Mutating a nanobody against a PPM-type phosphatase domain

This site posed the problem of covering exposed hydrophobic side chains while satisfying the polar and charged groups among them. It lay on the helices and loops of a PPM-type phosphatase domain-containing protein from the Patescibacteria group. All structures and binding effects here were computed predictions, and none was measured.

Target sequence: MIKTEEILIKAPRNKNTICDIFLYEPGNIEETSLGSLYMVAEITSDEDSLHIINLLSSIIKREYYSLPHRGPIESLEAGLKKANQTLSEIASQGNLNWLGKIHFICAAINKEKDLFLTQTGSAQAWLCREGQMVNITKKMVPPAAKPHPAKTFQSVVSGTIGPTDKIIFGTPAIFEFFSLPGLKQIFSLPKTTMIADQINKILREEKKLPTLGALLRYNVKMCKKFNILLEKQKREHWLSLLFFYTLKTICYKPI

Starting nanobody: QVQLVESGGGSVQAGGSLRLSCAASGQTVPIYAMGWFRQAPGKEREGVAALNWIRGKTYYADSVKGRFTVSLDNAKNTVYLQMNSLKPEDTALYYCAAVDRTPKNYLDPKEYDYWGQGTQVTVSA

The predicted pose of the binder on its target:
């Protein structure tokens, strides 16, 4: 069973920062092959620009599902191109206050567990596999890139998700708050259902949090006795599959 | 359930260096902090250096600032204490400790629930 957990902190003092999480599912049977959209976004700007992350989520979602026979990567690219066009139009009308201030991550995951992901700003996605943390957005964040009003989303990474993989999508503040060793520890807990609870427990103990958002996605085992039998069978097959996934886990594609 | 195993102790001349290791295993909840403590004969156990594992912050006793460095190897679940410019007064039995909550004082031994067996450090004049 697929589980998603939302982590959203709205700091009262951060009036000029909006953070939100967007989850979209196929609306009909024709859209089923496109799978689900997972988005985490943050903007720190003037009041007139705070709505932009909601606008971008709607534009991407609408275009992604608009042609159900189009493949997921092409559908994501089309949505991102429309998002870039809309931002460019806002800039041409004189509003550049958003430029360089959007942190946005968007992932499409189809029923075959193929992952297609884009990001802008400093939003990150991390995958936990076999107790190891992998930054799947690492090559997408060029440290010296100058923001351009027409090129907010610039690339897509693709790969395949295994059945024990755990993924966190987040705004910068959550990865500044948690050290990577800290996140690895939490993601390695014996009960995967405890992960969101432990993250929330740690955050609640902190008196002065910034606005932050994250989305956790993982599989939940159905029955312990049944899961033990299934894991023995999968482990023998999984060793073969894991070798394959190691060679093809992440594919970088410029938009 | 947390088990801590220290290593790296030994004898060294004043001005020398040693690196202590503390390997952690058996966690069922997150370790929030790990610390290095020492006890010289006839003295109370005292905090030397500590690490907030969740946030990545470090803490040092004034007597060791600039000489000792605590670090974490996440792949090995191991915390290190690099001890440089050692003095005879650094001679003690060194312990690592851990706790699954946020300490009020990272260098207070009373804040820590899980303890290693200790490793001896001896610094000759």
């Amino acid at each position: 069973m697929i589980k998603t957990e939302e982590i959203l902190i709205k700091a009262p003092r951060n009036k000029n920062t909006i953070c939100d999480i967007f989850l979209y599912e196929p609306g009909n049977i024709e859209e089923t092959s496109l799978g689900s959209l997972y988005m985490v976004a943050e903007i720190t700007s003037d009041e007139d620009s705070l709505h932009i992350i909601n606008l971008l989520s709607s534009i991407i979602k609408r275009e992604y599902y608009s042609l159900p026979h189009r493949g997921p990567i092409e559908s994501l690219e089309a949505g991102l191109k429309k998002a870039n066009q809309t931002l460019s139009e806002i800039a041409s009308q004189g509003n550049l206050n958003w430029l360089g201030k959007i942190h946005f991550i968007c992932a499409a995951i189809n029923k075959e567990k193929d992952l297609f992901l884009t990001q802008t700003g400093s939003a990150q996605a991390w995958l936990c596999r076999e107790g190891q943390m992998v930054n799947i957005t690492k090559k997408m964040v060029p440290p010296a890139a100058k923001p351009h009003p027409a090129k907010t989303f610039q690339s897509v990474v693709s790969g395949t998700i295994g059945p024990t993989d755990k993924i966190i999508f987040g705004t910068p503040a959550i990865f500044e708050f948690f050290s990577l060793p800290g996140l690895k520890q939490i993601f390695s807990l014996p009960k995967t259902t405890m992960i969101a609870d432990q993250i929330n427990k740690i955050l609640r103990e902190e008196k002065k949090l910034p606005t932050l958002g994250a989305l956790l996605r993982y599989n939940v085992k159905m029955c312990k006795k049944f899961n033990i039998l299934l894991e023995k069978q999968k482990r023998e097959h999984w060793l073969s599959l894991l070798f394959f996934y190691t060679l093809k886990t992440i594919c970088y594609k410029p938009i | 359930q947390v088990q801590l195993v220290e290593s790296g102790g030994g004898s060294v001349q004043a001005g020398g260096s040693l690196r202590l290791s503390c390997a952690a295993s058996g966690q069922t909840v997150p370790i929030y902090a790990m610390g290095w403590f020492r006890q010289a004969p006839g003295k109370e156990r005292e905090g030397v250096a500590a690490l907030n594992w969740i946030r990545g912050k470090t803490y040092y006793a004034d007597s060791v600032k600039g000489r000792f460095t605590v670090s974490l190897d996440n792949a090995k679940n191991t915390v290190y204490l690099q001890m440089n410019s050692l003095k005879p007064e650094d001679t003690a039995l060194y312990y690592c400790a851990a706790v699954d909550r946020t300490p009020k004082n990272y260098l207070d031994p009373k804040e820590y629930d899980y303890w290693g067996q200790g490793t001896q450090v001896t610094v000759s004049a």

Residues are numbered sequentially along each chain, not by an antibody scheme. Every mutation was in the nanobody, whose binding loops are CDR1, CDR2 and CDR3.

Design 1. Arginine 55 to valine changed a CDR2 residue that lay against target Phe177, hydrogen-bonded to its backbone and formed a salt bridge with Glu206. The variant was predicted to bind far more loosely than the starting nanobody. No reliable pose emerged, plausibly because valine lacks arginine's reach, charge and hydrogen-bond donors.

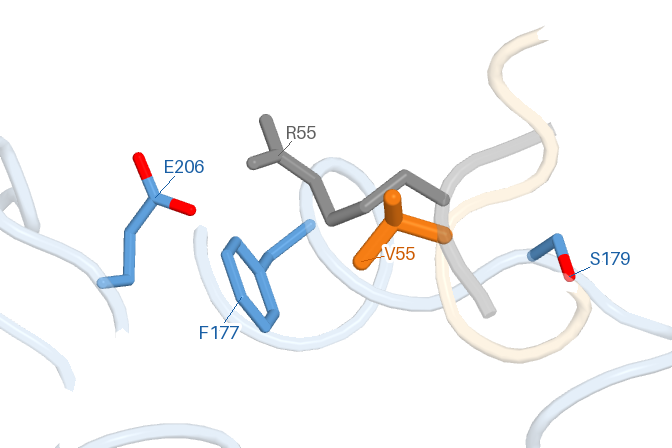
Arginine 55 to valine near Phe177, Ser179 and Glu206, with the old side chain gray, the new one orange and target residues blue. The close-ups each come from a single predicted structure, whose polar contacts are dashed; the discussion ignores those that don't recur across predictions.

Design 2. Isoleucine 54 to valine shortened a CDR2 side chain that rested on target Phe178 and Ile202, while its backbone hydrogen-bonded to Ser179. Predicted binding suffered greatly. The model could not place the nanobody with confidence, suggesting that even one carbon mattered to the fit.

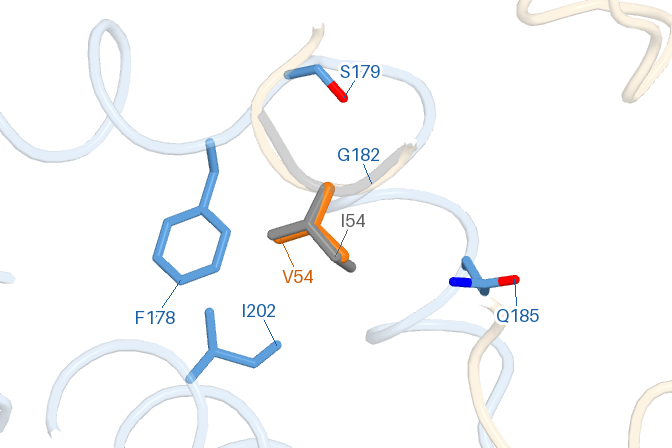
Isoleucine 54 to valine near target Phe178, Ser179 and Ile202.

Design 3. Proline 30 to alanine in CDR1 was paired with glycine 56 to asparagine in CDR2. The proline contacted target Ile186, Leu189 and Gln198, and the glycine grazed Ser179. This variant was a far weaker predicted binder than the start. Its pose was uncertain, and the two mutations could not be judged separately.

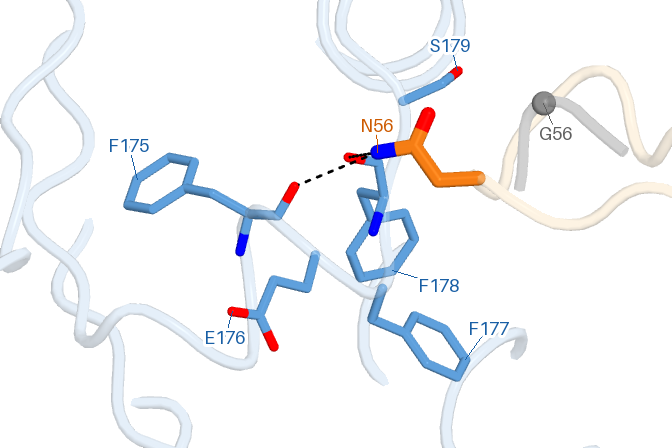
Glycine 56 to asparagine near target Phe177, Phe178 and Ser179.

Design 4. Tyrosine 32 to asparagine removed a CDR1 ring that leaned on target Ile202. Engagement was predicted to be severely impaired. There was no dependable pose, but a short amide would probably cover isoleucine poorly.

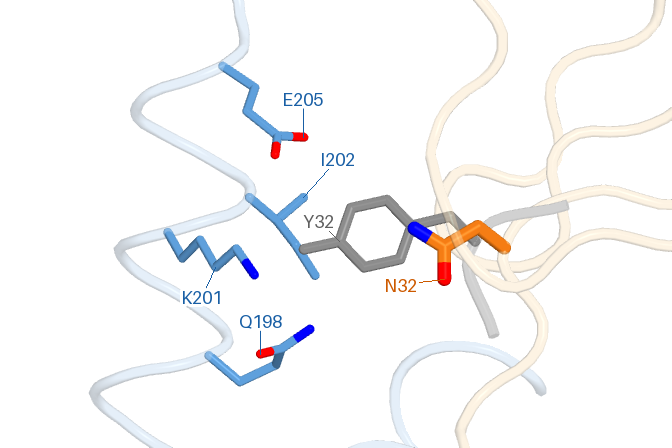
Tyrosine 32 to asparagine near target Gln198, Ile202 and Glu205.

Design 5. Isoleucine 31 to tyrosine and tyrosine 32 to valine altered CDR1 neighbors, the first bonded through its backbone to target Gln185 and the second touching Ile202. The variant was computed to bind much worse. With no settled pose, the cause could have been added bulk at 31, the missing ring at 32, or both.

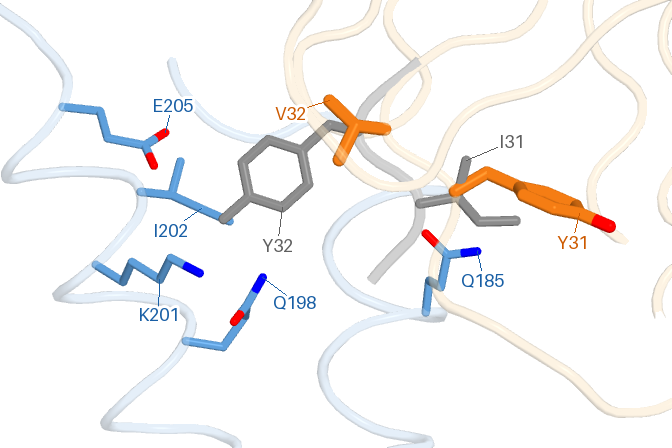
Isoleucine 31 to tyrosine and tyrosine 32 to valine near target Gln185 and Ile202.

Design 6. Proline 30 to isoleucine replaced the CDR1 residue facing target Ile186, Leu189 and Gln198. The variant was predicted to bind more tightly and became the best design so far. Ile30 kept those contacts and added Gln185. Nanobody Gln27 gained a hydrogen bond to Gln185, while Trp53 lost one to the target's Pro181 backbone. The branched side chain probably filled this largely hydrophobic patch better.

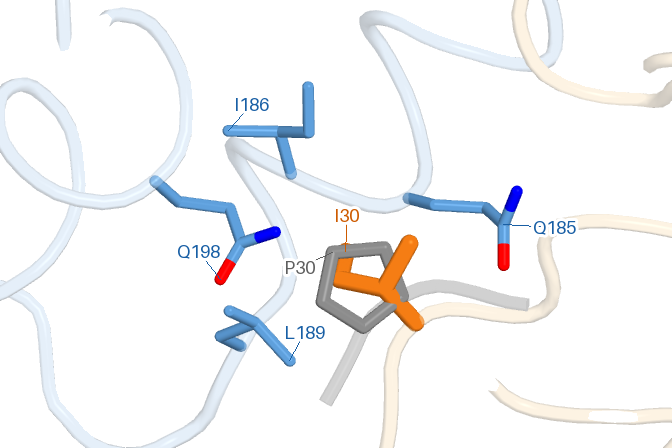
Proline 30 to isoleucine near target Gln185, Ile186, Leu189 and Gln198.

Design 7. On the Ile30 background, tyrosine 32 to leucine accompanied tryptophan 53 to isoleucine. The tyrosine covered target Ile202; the CDR2 tryptophan covered Pro181 and Gln185 and bonded through its backbone to Ser179. Modelled binding fell sharply. Leu32 left Ile202 and only brushed Glu205, and Ile53 lost Gln185, although nanobody Ile54 picked up Gly182. The smaller side chains apparently covered too little, but their shares of the loss were unresolved.

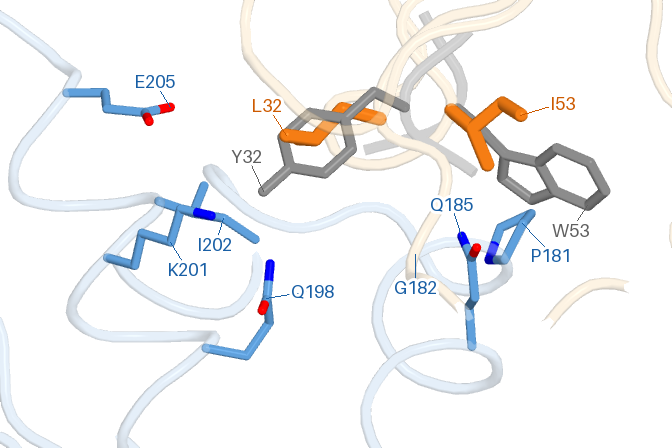
Tyrosine 32 to leucine and tryptophan 53 to isoleucine near target Pro181, Gln185 and Ile202.

Design 8. Isoleucine 30 to tyrosine and isoleucine 54 to phenylalanine put rings at positions that had touched target Gln185, Ile186, Leu189 and Gln198, and Phe178 and Ile202, respectively. The predicted binder was far weaker than the best design so far. Tyr30 lost Ile186, while Phe54 traded Phe178 for Gly182, Gln185 and Ile186. Nanobody Gln27 and Trp53 lost Gln185, and Tyr32 lost Ile202. Either ring, or both, may have displaced its neighbors.

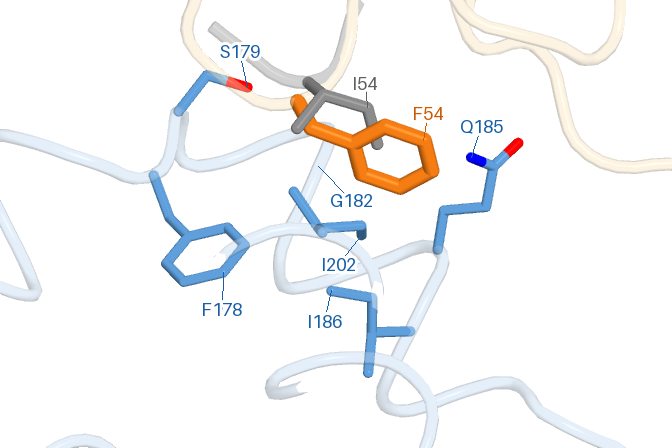
Isoleucine 54 to phenylalanine near target Phe178, Gly182, Ile186 and Ile202.

Design 9. Isoleucine 54 to tyrosine was a single mutation at the contact with target Phe178 and Ile202. Engagement was expected to be badly impaired. No trustworthy pose was found; together with the valine result, this suggested a space with tight limits on size and shape.

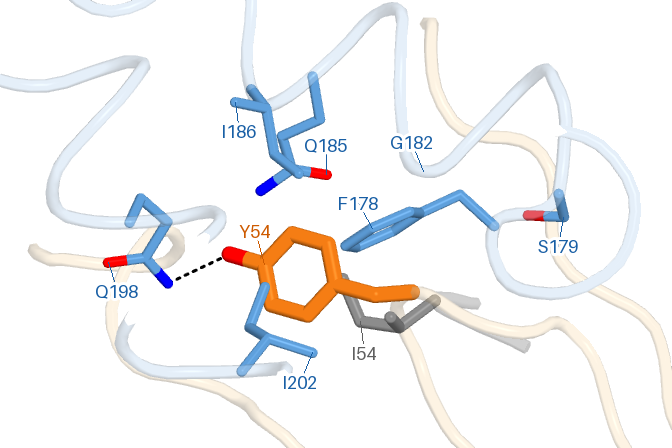
Isoleucine 54 to tyrosine near target Phe178, Gln185 and Ile202.

Design 10. Threonine 102 to asparagine changed a CDR3 residue that hydrogen-bonded to target Glu205. The variant was predicted to bind about as well and was not kept. Asn102 scarcely reached Glu205, so that bond seemed to contribute little.

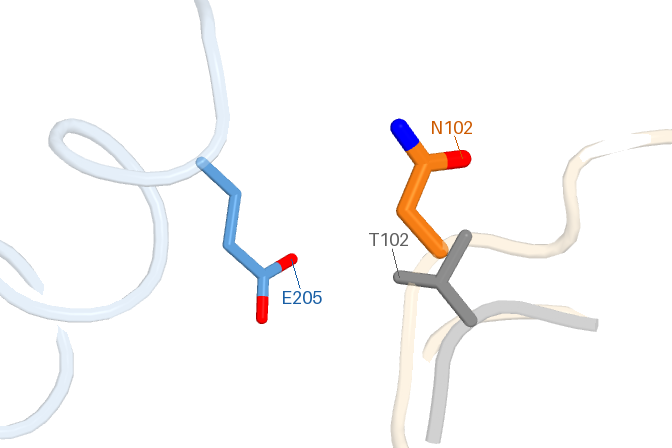
Threonine 102 to asparagine near target Glu205.

Design 11. Isoleucine 31 to threonine came with glycine 56 to leucine. The isoleucine's backbone bonded to target Gln185, and the glycine just met Ser179. Predicted binding was far looser. Thr31 kept the bond and Leu56 settled against Ser179 and Pro181, but framework Asn74 lost its backbone hydrogen bond to target Lys184. These contacts did not clearly explain so large a drop.

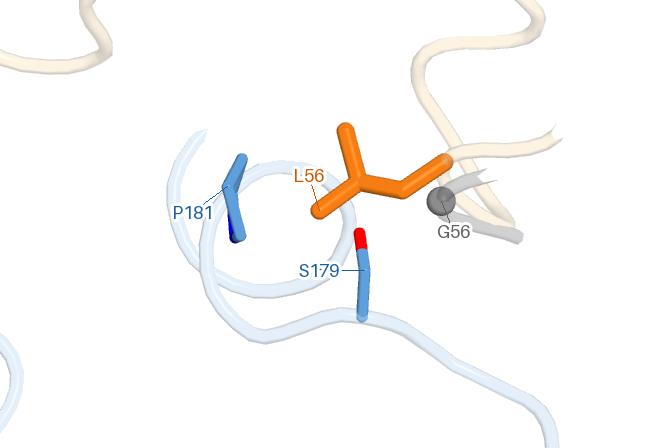
Glycine 56 to leucine near target Ser179 and Pro181.

Design 12. Isoleucine 54 to glutamate was combined with threonine 102 to asparagine, altering the contacts with target Phe178 and Ile202 and the bond to Glu205. Computed binding suffered heavily, and the pose was unresolved. Since Asn102 alone had been neutral, the likely cause was a charge forced against hydrophobic side chains.

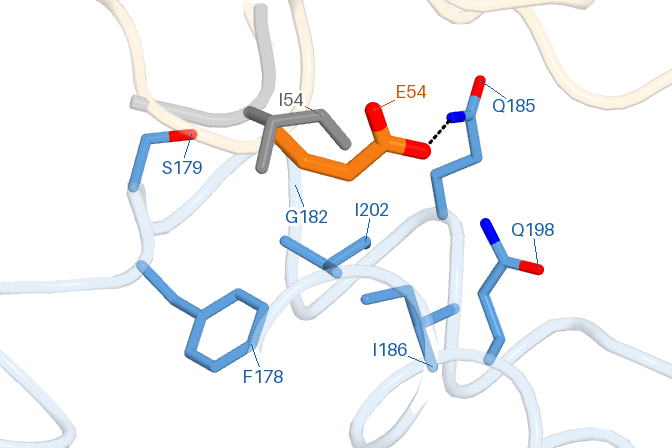
Isoleucine 54 to glutamate near target Phe178, Ser179 and Ile202.

Design 13. Glycine 56 to leucine was joined with threonine 102 to asparagine, replacing a glancing contact with target Ser179 and the hydrogen bond to Glu205. The variant was a stronger predicted binder than the best design so far, and both mutations were carried forward. Leu56 lay on Ser179 and Pro181, while Asn102 hardly touched Glu205. Given the neutral result for Asn102 alone, leucine's added packing probably supplied the gain. That cast suspicion on Thr31 in design 11, though it was never tested alone.

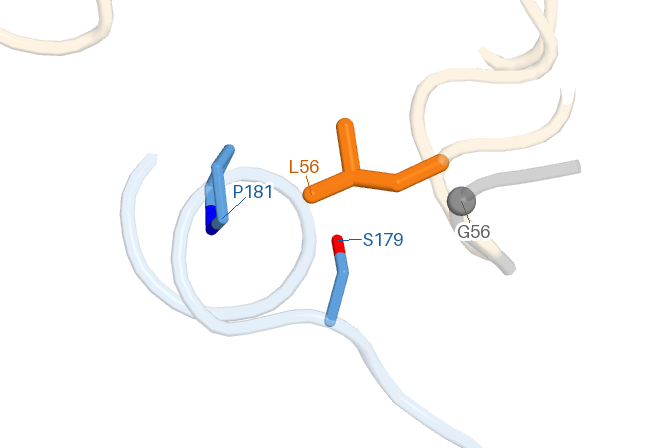
Glycine 56 to leucine beside target Ser179 and Pro181.

Design 14. Valine 99 to threonine changed a CDR3 residue with no persistent target contact. Engagement was predicted to be preserved, and the mutation was left behind. Threonine, similar in shape, also stayed off the target, which probably explained the indifference.

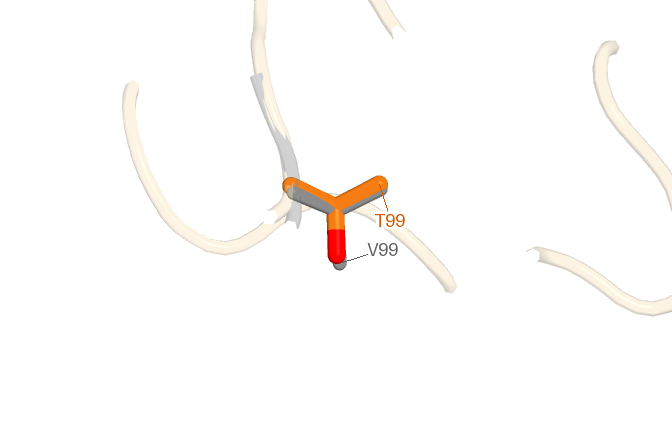
Valine 99 to threonine, with no target residue close enough to be drawn.

Design 15. Isoleucine 54 to leucine moved a branch in the side chain touching target Phe178 and Ile202. The variant was modelled to bind worse and was dropped. Leu54 retained Ile202 and the backbone bonds to Ser179 but exchanged Phe178 for Gly182. With size unchanged, shape appeared to be what counted.

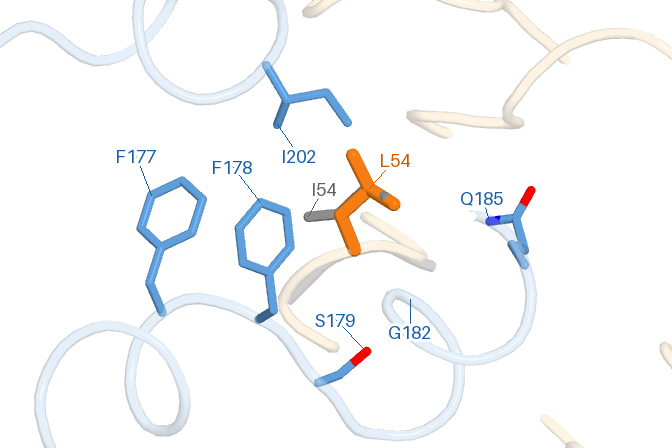
Isoleucine 54 to leucine near target Phe178, Gly182 and Ile202.

Design 16. Glutamine 27 to leucine replaced a CDR1 amide that hydrogen-bonded to target Gln185. The variant was predicted to bind more loosely and was set aside. Leu27 only skimmed Leu189, probably too little to repay the lost bond.

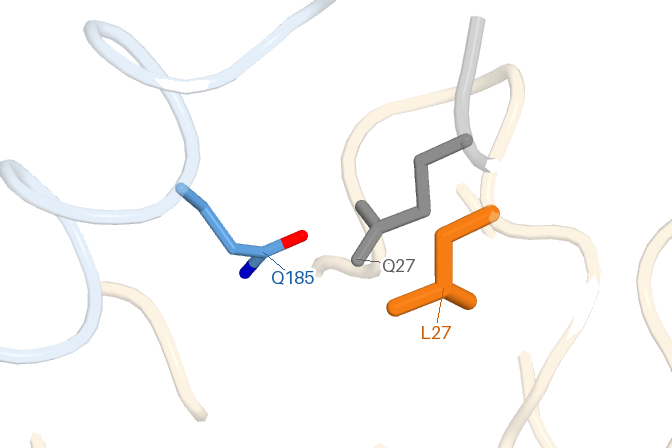
Glutamine 27 to leucine near target Gln185.

The best overall was design 13, carrying Ile30, Leu56 and Asn102. It had a confidently modelled interface and was predicted to bind far better than the start.

Final nanobody: QVQLVESGGGSVQAGGSLRLSCAASGQTVIIYAMGWFRQAPGKEREGVAALNWIRLKTYYADSVKGRFTVSLDNAKNTVYLQMNSLKPEDTALYYCAAVDRNPKNYLDPKEYDYWGQGTQVTVSA

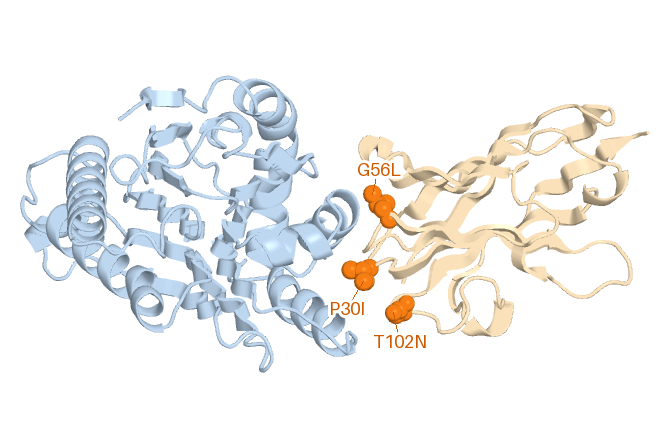
The final complex, with the target pale blue, the nanobody pale orange and the side chains that differ from the start as orange spheres.

For this target, the predictions favored closely fitted hydrophobic side chains in CDR1 and CDR2. Isoleucine suited nanobody position 30, against target Ile186, Leu189, Gln198 and Ile202. Position 54 needed isoleucine specifically, against Phe178 and Ile202, with its backbone bonded to Ser179. Leu56, Trp53 and framework Leu72 and Asn74 covered target Pro181, and Tyr32 gave Ile202 an aromatic partner.

The favored polar contacts were nanobody Gln27 and the Ile31 backbone to target Gln185, and Arg55 to the Phe177 backbone. Arginine's initial salt bridge with Glu206 was absent from the final model, so its reach and hydrogen bonding may have mattered more. CDR3 positions 99 and 102 tolerated the conservative mutations tried. The predictions argued against smaller, aromatic, charged or differently branched residues at 54, shortening 32 or 55, and removing the amide at 27. Replacements at 31 and 53 also warranted caution, although they were tested only in pairs.